The starting design was a 125-residue nanobody modelled against a TlpA disulfide reductase family protein from Paenibacillus. Both chains are numbered sequentially, without antibody numbering.

Target sequence: MQEGDKQYGVDGAREKPVILNFWASWCDPCQQEAPELNKLAMKYSKVLDVYGINVTSQDYKPNAERFVKKYMLTFPVLYDLKGQIFDKYNGAVFPTNVLIDKNGIISEIILGVLSAEELEKKIIALTGS

Starting nanobody: QVQLQESGGGTVQPGGSLKLSCSAAPEIPFDGYFMGWFRQAPGQEREFVAGIEWKFGFTYYADSVKGRFTISRDNAMNAVYLQMNSVKAEDTAVYYCAAKKRNINIFLAENYDYWGQGTQVTVSS

The predicted pose of the binder on its target:
């Protein structure tokens, strides 16, 4: 259970790559990215896991919950109340997307927003689709 | 490009109310900016008071002012307001309007790019 990325029990022996999406409710590019990430997470659900990680230490949890509801996010959302997970990945800029391959190895850390097209290219490369 | 100016400061008795305003120079829209109010008491660092994000108007408050202060904005007037109710002696400070566009921690004063000159609020009995 804790053989790969130990932040959320992601297993390095998993069959699927993972995207960890670090976001905050006040972040304009996070708001722009959310519906596109949601669509892509659904489209690639058989080959990719997406976890939305709210950096709650830099946010207001009720607003983060309204964000989740507003965009009807379908992927799991976790609340990093003390910001420890974000700090572990040297986070400072929103959004930050951490791409982890099926072996539990960080493939890329993306600082800031990507277009839907660019993000899909990254998912295809990550998953082998 | 962004020039901010606060107004509305003054002296108020404990329990009273005061409304602060922040406006920008004619060429500066608030579009895309997170707008915040900070305050600084003598010998203290600037501390976050309230903020409002651009797109949906979500509001953020320091715990010390929740329920007493309300931030709002008027996009037609390119203005941001801080309604201060039930004021206390510890609210005495210089109040600053600030703006930022970078997507980094909203609670830290060093992350804001544009600042007003400040307006004094004094709560005295």
């Amino acid at each position: 259970m804790q053989e790969g990325d130990k932040q959320y029990g992601v297993d390095g022996a998993r069959e699927k790559p993972v995207i960890l999406n670090f976001w905050a409710s006040w972040c304009d590019p996070c708001q722009q990215e959310a519906p596109e990430l949601n669509k892509l997470a659904m489209k690639y659900s058989k080959v990719l896991d997406v976890y939305g990680i709210n950096v709650t230490s830099q946010d207001y949890k009720p607003n983060a919950e309204r964000f989740v509801k507003k965009y009807m996010l379908t992927f799991p959302v976790l609340y990093d109340l003390k910001g420890q997970i974000f700090d572990k990945y040297n986070g400072a800029v929103f959004p930050t997307n951490v791409l982890i391959d099926k072996n539990g190895i960080i493939s890329e850390i993306i600082l800031g927003v990507l277009s839907a097209e660019e993000l899909e290219k990254k998912i295809i490369a990550l998953t082998g689709s | 490009q962004v020039q901010l100016q606060e107004s509305g400061g003054g002296t108020v008795q404990p329990g009273g109310s005061l409304k602060l305003s922040c406006s920008a120079a004619p060429e500066i829209p608030f579009d895309g900016y997170f707008m915040g109010w900070f305050r600084q008491a003598p010998g203290q660092e600037r501390e976050f008071v309230a903020g409002i994000e651009w797109k949906f108007g979500f509001t953020y408050y320091a715990d010390s002012v929740k329920g007493r202060f309300t931030i709002s904005r008027d996009n037609a007037m390119n203005a941001v307001y801080l309604q201060m109710n039930s004021v206390k002696a510890e609210d005495t400070a210089v109040y600053y309007c600030a703006a930022k566009k970078r997507n980094i921690n909203i609670f830290l004063a060093e992350n804001y790019d544009y600042w007003g000159q400040g307006t004094q609020v004094t709560v005295s009995s």

The nanobody sat over the target loop carrying W26, surrounding that tryptophan with its own F34, E53, Y60 and I106. CDR2 reached toward the target helices bearing Q31, N63 and R66, while CDR3 lay against target P29, Q58, V93 and F94. All structures and binding outcomes here were computed and would need experimental confirmation.

Each mutant was compared with the parent, the best design up to that point. Substitutions always refer to the nanobody.

F58Y with N103S was far less likely to bind, by the model. In the parent, F58 rested against target S25, N63 and R66, while N103 touched target C27, P29 and F94 and shared a backbone hydrogen bond with F94. The mutant had no reliable pose, so the cause stayed unclear.

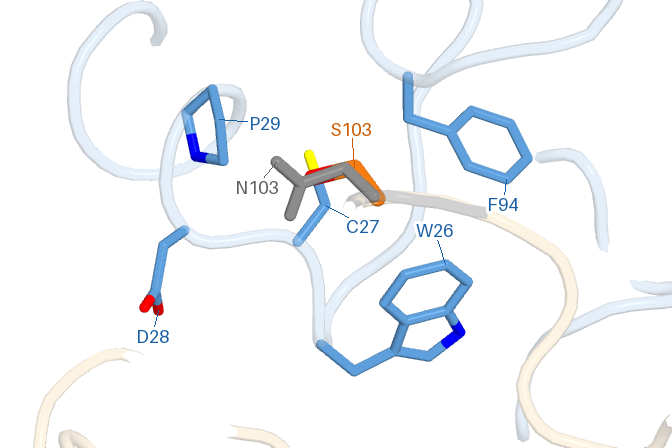
N103S near target C27, P29 and F94, with the old side chain gray, the new one orange and target residues blue. The close-ups each come from a single predicted structure, whose polar contacts are dashed; the text follows the consensus of the predictions, so the two can differ.

The combination E53S, F58W, Y60D and F107S scored far below the parent and could not be placed with confidence. Nanobody Y60 had hydrogen-bonded to target S25 and the W26 backbone, and F107 had leaned on target Q58. Trading those rings for short polar groups may have removed too much packing surface.

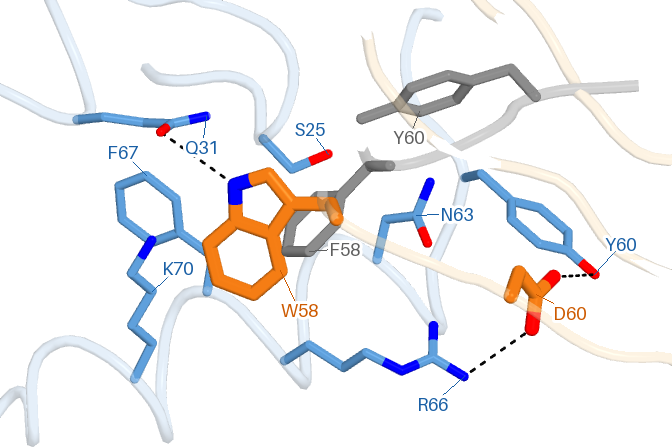
F58W and Y60D near target S25, Y60, N63 and R66.

With W54A and I106P, binding became much less likely in the model. W54 had no consistent target contact, whereas I106 lay against target W26. No dependable pose emerged to show which change mattered.

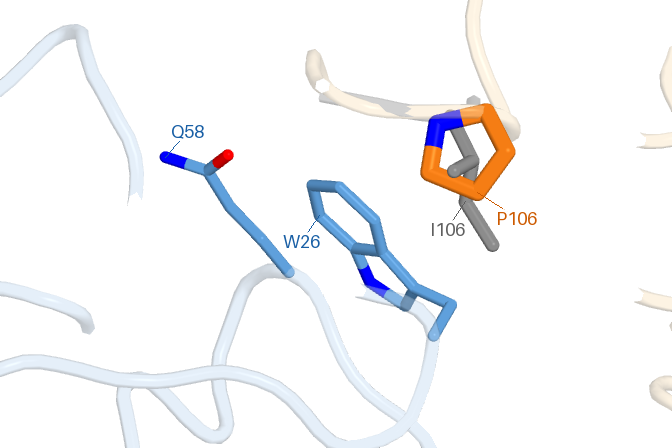
I106P near target W26 and Q58.

Pairing N103S with I106P gave a mutant far inferior by the score. Both changes shortened CDR3 side chains, one facing target P29 and F94 and the other target W26, but the uncertain pose left their effects unexplained.

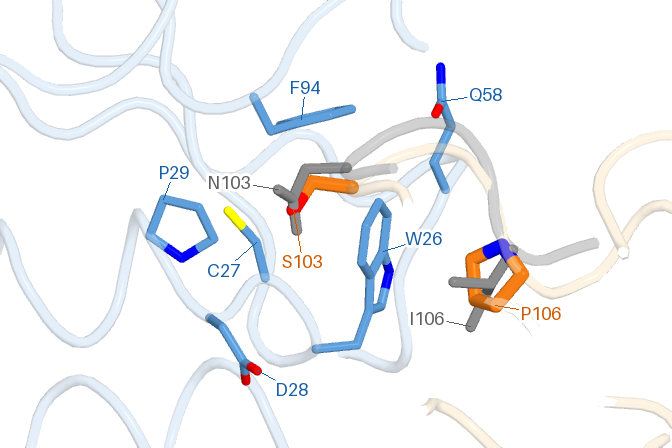
N103S and I106P near target W26, P29 and F94.

F56Y plus I104L was much less likely to bind, by the model, and had no settled pose. F56 had touched target Q31, K70 and Y71, and I104 target V93. An added hydroxyl and a shifted branch point are modest changes, and the old contacts did not account for so large a drop.

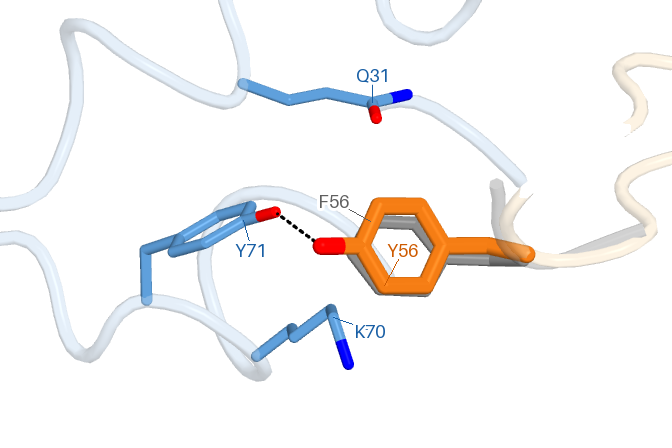
F56Y near target Q31, K70 and Y71.

The score put E53D, Y60F, I104L and F107Y together far behind the parent. Phenylalanine lacks the hydroxyl with which nanobody Y60 could hydrogen-bond to target S25 and W26. That was a plausible cost, though four changes and an unreliable pose prevented assigning blame.

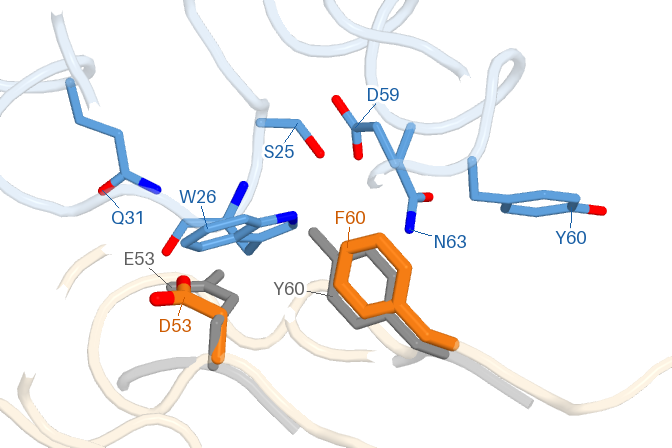
Y60F and E53D near target S25, W26 and N63.

A mutant carrying E53D, F58V, I106N and F107I was also far inferior by the score, with no trustworthy placement. It lost the rings facing target N63 and Q58 and put a polar amide where isoleucine had met target W26, possibly weakening several patches at once.

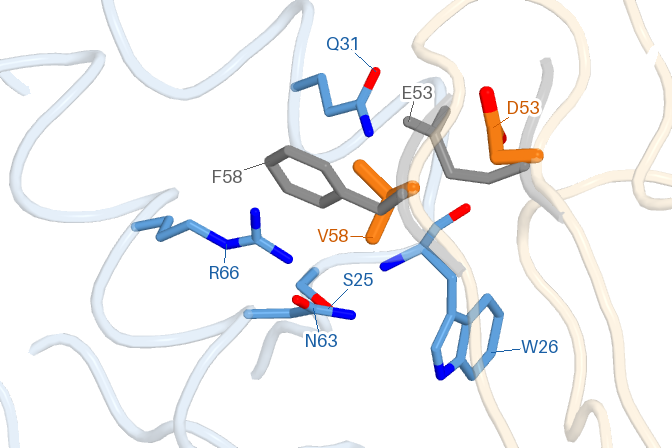
F58V and E53D, laid onto the parent's pose, near target W26, N63 and R66.

F58P with I106L made binding far less likely, by the model. Proline removed the ring lying against target N63 and R66 and would constrain the CDR2 backbone, while leucine reshaped a side chain that had met target W26. Without a firm pose, either remained a possible cause.

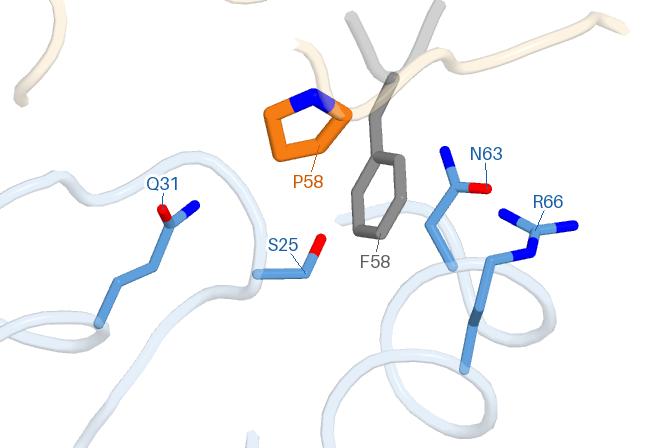
F58P near target S25, N63 and R66.

G57E with F58Y was more likely to bind, by the model. Like the glycine before it, E57 made no consistent contact, and Y58 only grazed target N63, R66 and K70. Elsewhere, F107 gained target D59 and F56 lost target Y71. These shifts did not clearly explain the gain, although an acid near target R66 and K70 may have offered favorable charge. This mutant became the parent.

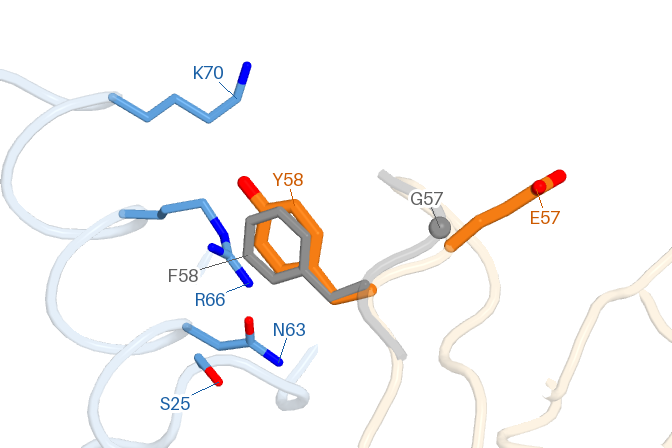
F58Y and G57E near target N63, R66 and K70.

Combining the reversion Y58F with N103L was far inferior by the score and yielded no convincing pose. Position 58 lost its hydroxyl, and a branched hydrocarbon replaced the amide beside target C27, P29 and F94. Leucine may have fitted poorly there, but its effect was not isolated.

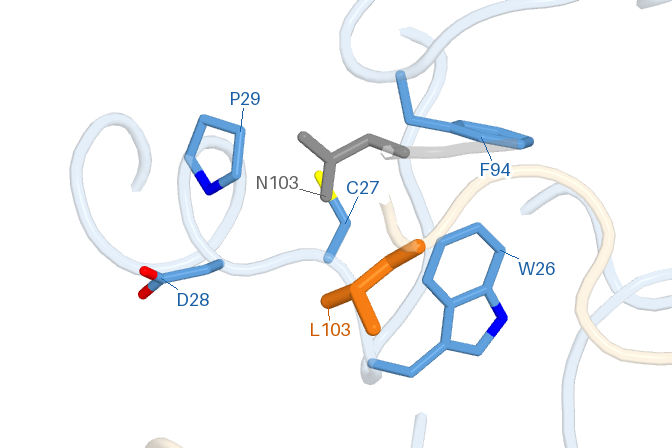
N103L, laid onto the parent's pose, near target C27, P29 and F94.

By the model, E53N, Y60D, N103T and N105P together were much less likely to bind. The complex was too uncertain to read, but aspartate could hardly reproduce the tyrosine's packing on target W26, and proline would restrict CDR3 where N105 had met target Q58.

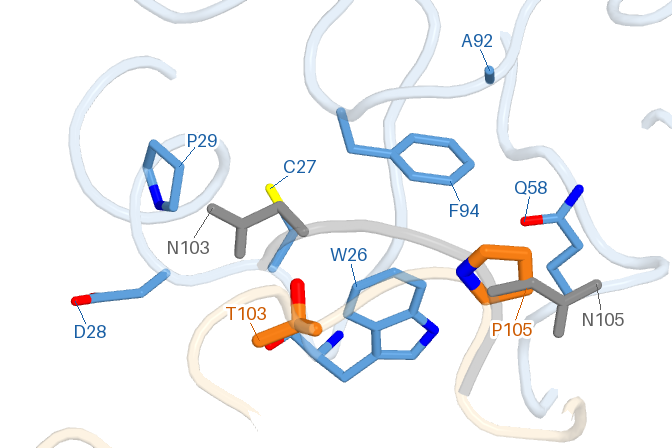
N103T and N105P, laid onto the parent's pose, near target P29, Q58 and F94.

K55S with I106P scored far lower than the parent. K55, which formed a salt bridge with target D28 in the starting design, now only brushed target D28 and Q31, while I106 still met target W26. No credible pose was found, and these contacts left the size of the drop unexplained.

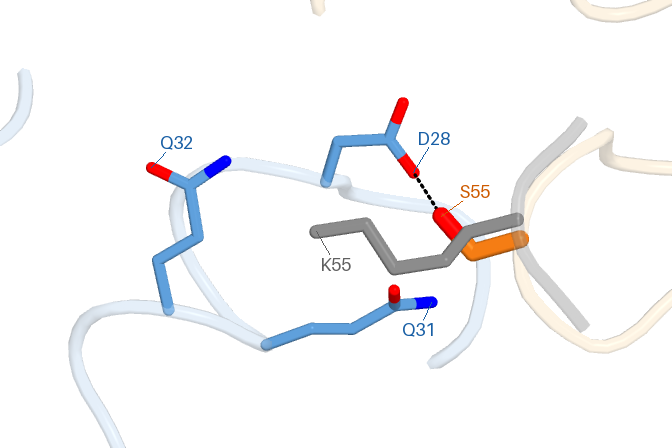
K55S near target D28, Q31 and Q32.

E53T with W54A proved superior by the score. T53 kept the contact with target W26, and A54, like the tryptophan, only skimmed target D28. K55 gained a backbone hydrogen bond to target D28, F56 lost target K70 but reached D28, and Y58 met target S25. Smaller side chains, with one less negative charge near target D28, may have let CDR2 settle better. Both substitutions were carried forward.

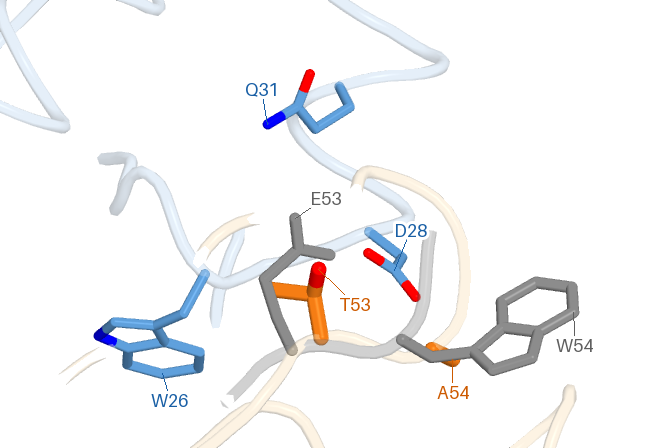
E53T and W54A near target W26, D28 and Q31.

The set K55S, F56G, N103S and I106P was more likely to bind, by the model, and became the parent. S55 and G56 gave up the contacts with target D28 and Q31, and nanobody K66 left target Y60. However, E57 now formed a salt bridge with target K70 and a backbone hydrogen bond to target R66. S103 lost target C27 but kept P29, F94 and the backbone bond, and P106 still lay on target W26.

A smaller, more flexible CDR2 tip may have let E57 engage. Three of these substitutions had appeared in far inferior mutants, which suggested that their effects depended on the surrounding residues.

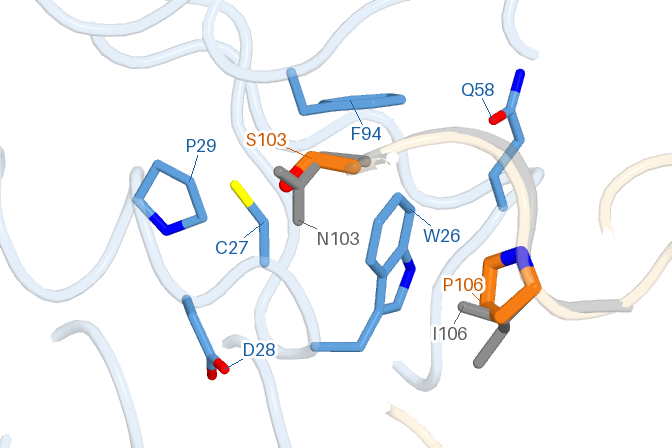
N103S and I106P near target W26, P29 and F94.

I104L with P106L was far inferior by the score. L104 touched target A92 as well as V93, L106 stayed on target W26, and S103 lost target P29. So small a change in contacts did not explain the drop, though the leucines may have altered the shape of CDR3.

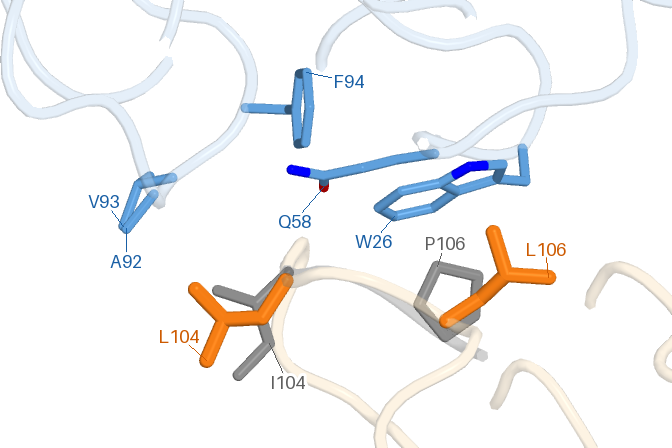
I104L and P106L near target W26, A92 and V93.

Y58N with Y60Q was less likely to bind, by the model. N58 hydrogen-bonded to target S25 and N63 and touched target W26, while Q60 bonded to target D59 and the target Y60 backbone. Both tyrosine rings were gone, along with the bonds from position 60 to target S25 and W26. F34 also lost target W26, E57 its bond to target R66, and S103 target P29. The new polar contacts apparently could not make up for those losses, and the parent was kept.

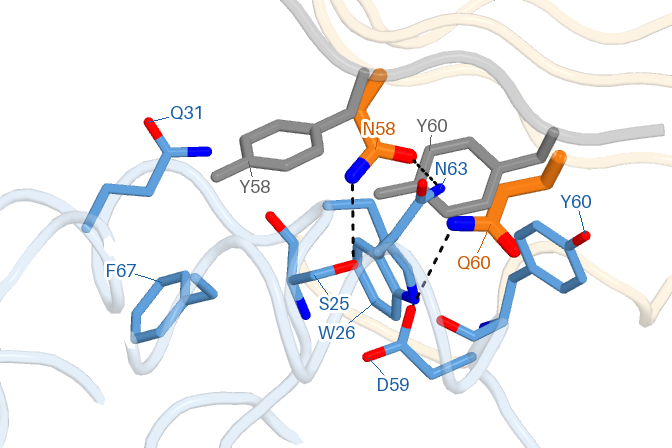
Y60Q and Y58N near target S25, W26, D59 and N63.

The best design carried E53T, W54A, K55S, F56G, G57E, F58Y, N103S and I106P. It was far superior to the start by the score, with a confidently predicted interface.

Final nanobody: QVQLQESGGGTVQPGGSLKLSCSAAPEIPFDGYFMGWFRQAPGQEREFVAGITASGEYTYYADSVKGRFTISRDNAMNAVYLQMNSVKAEDTAVYYCAAKKRSINPFLAENYDYWGQGTQVTVSS

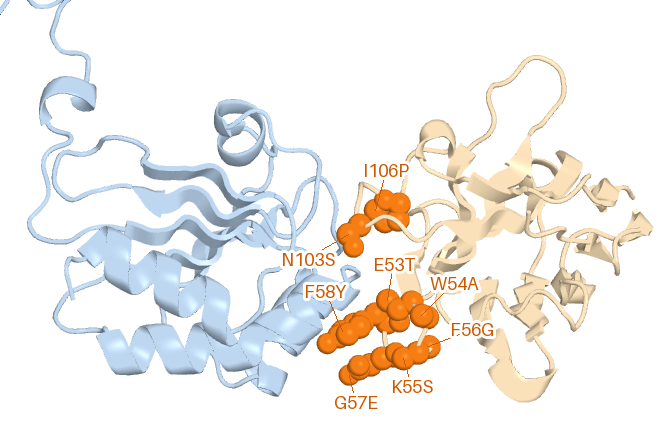
The final complex, with the target pale blue, the nanobody pale orange and side chains differing from the start as orange spheres.

Against this target, the predictions favored enclosing target W26 with nanobody F34, T53, P106 and Y60, the last supplying both a ring and hydrogen bonds. Along the target helix, they favored an acid at nanobody position 57 for K70, tyrosine at 58 against N63 and R66, and a backbone bond from T59 to N63. Small residues suited nanobody positions 53 to 56, and the salt bridge to target D28 was dispensable. In CDR3, the favored arrangement was a small polar residue at 103, backbone-bonded to target F94, with I104 on target V93 and N105 and F107 on target Q58.

The changes to avoid, by the model, were replacing nanobody Y60 or F107, removing the ring at 58, and placing leucine at 104 or 106. Every mutant carried several substitutions, so these preferences described combinations, and no single residue's contribution was established.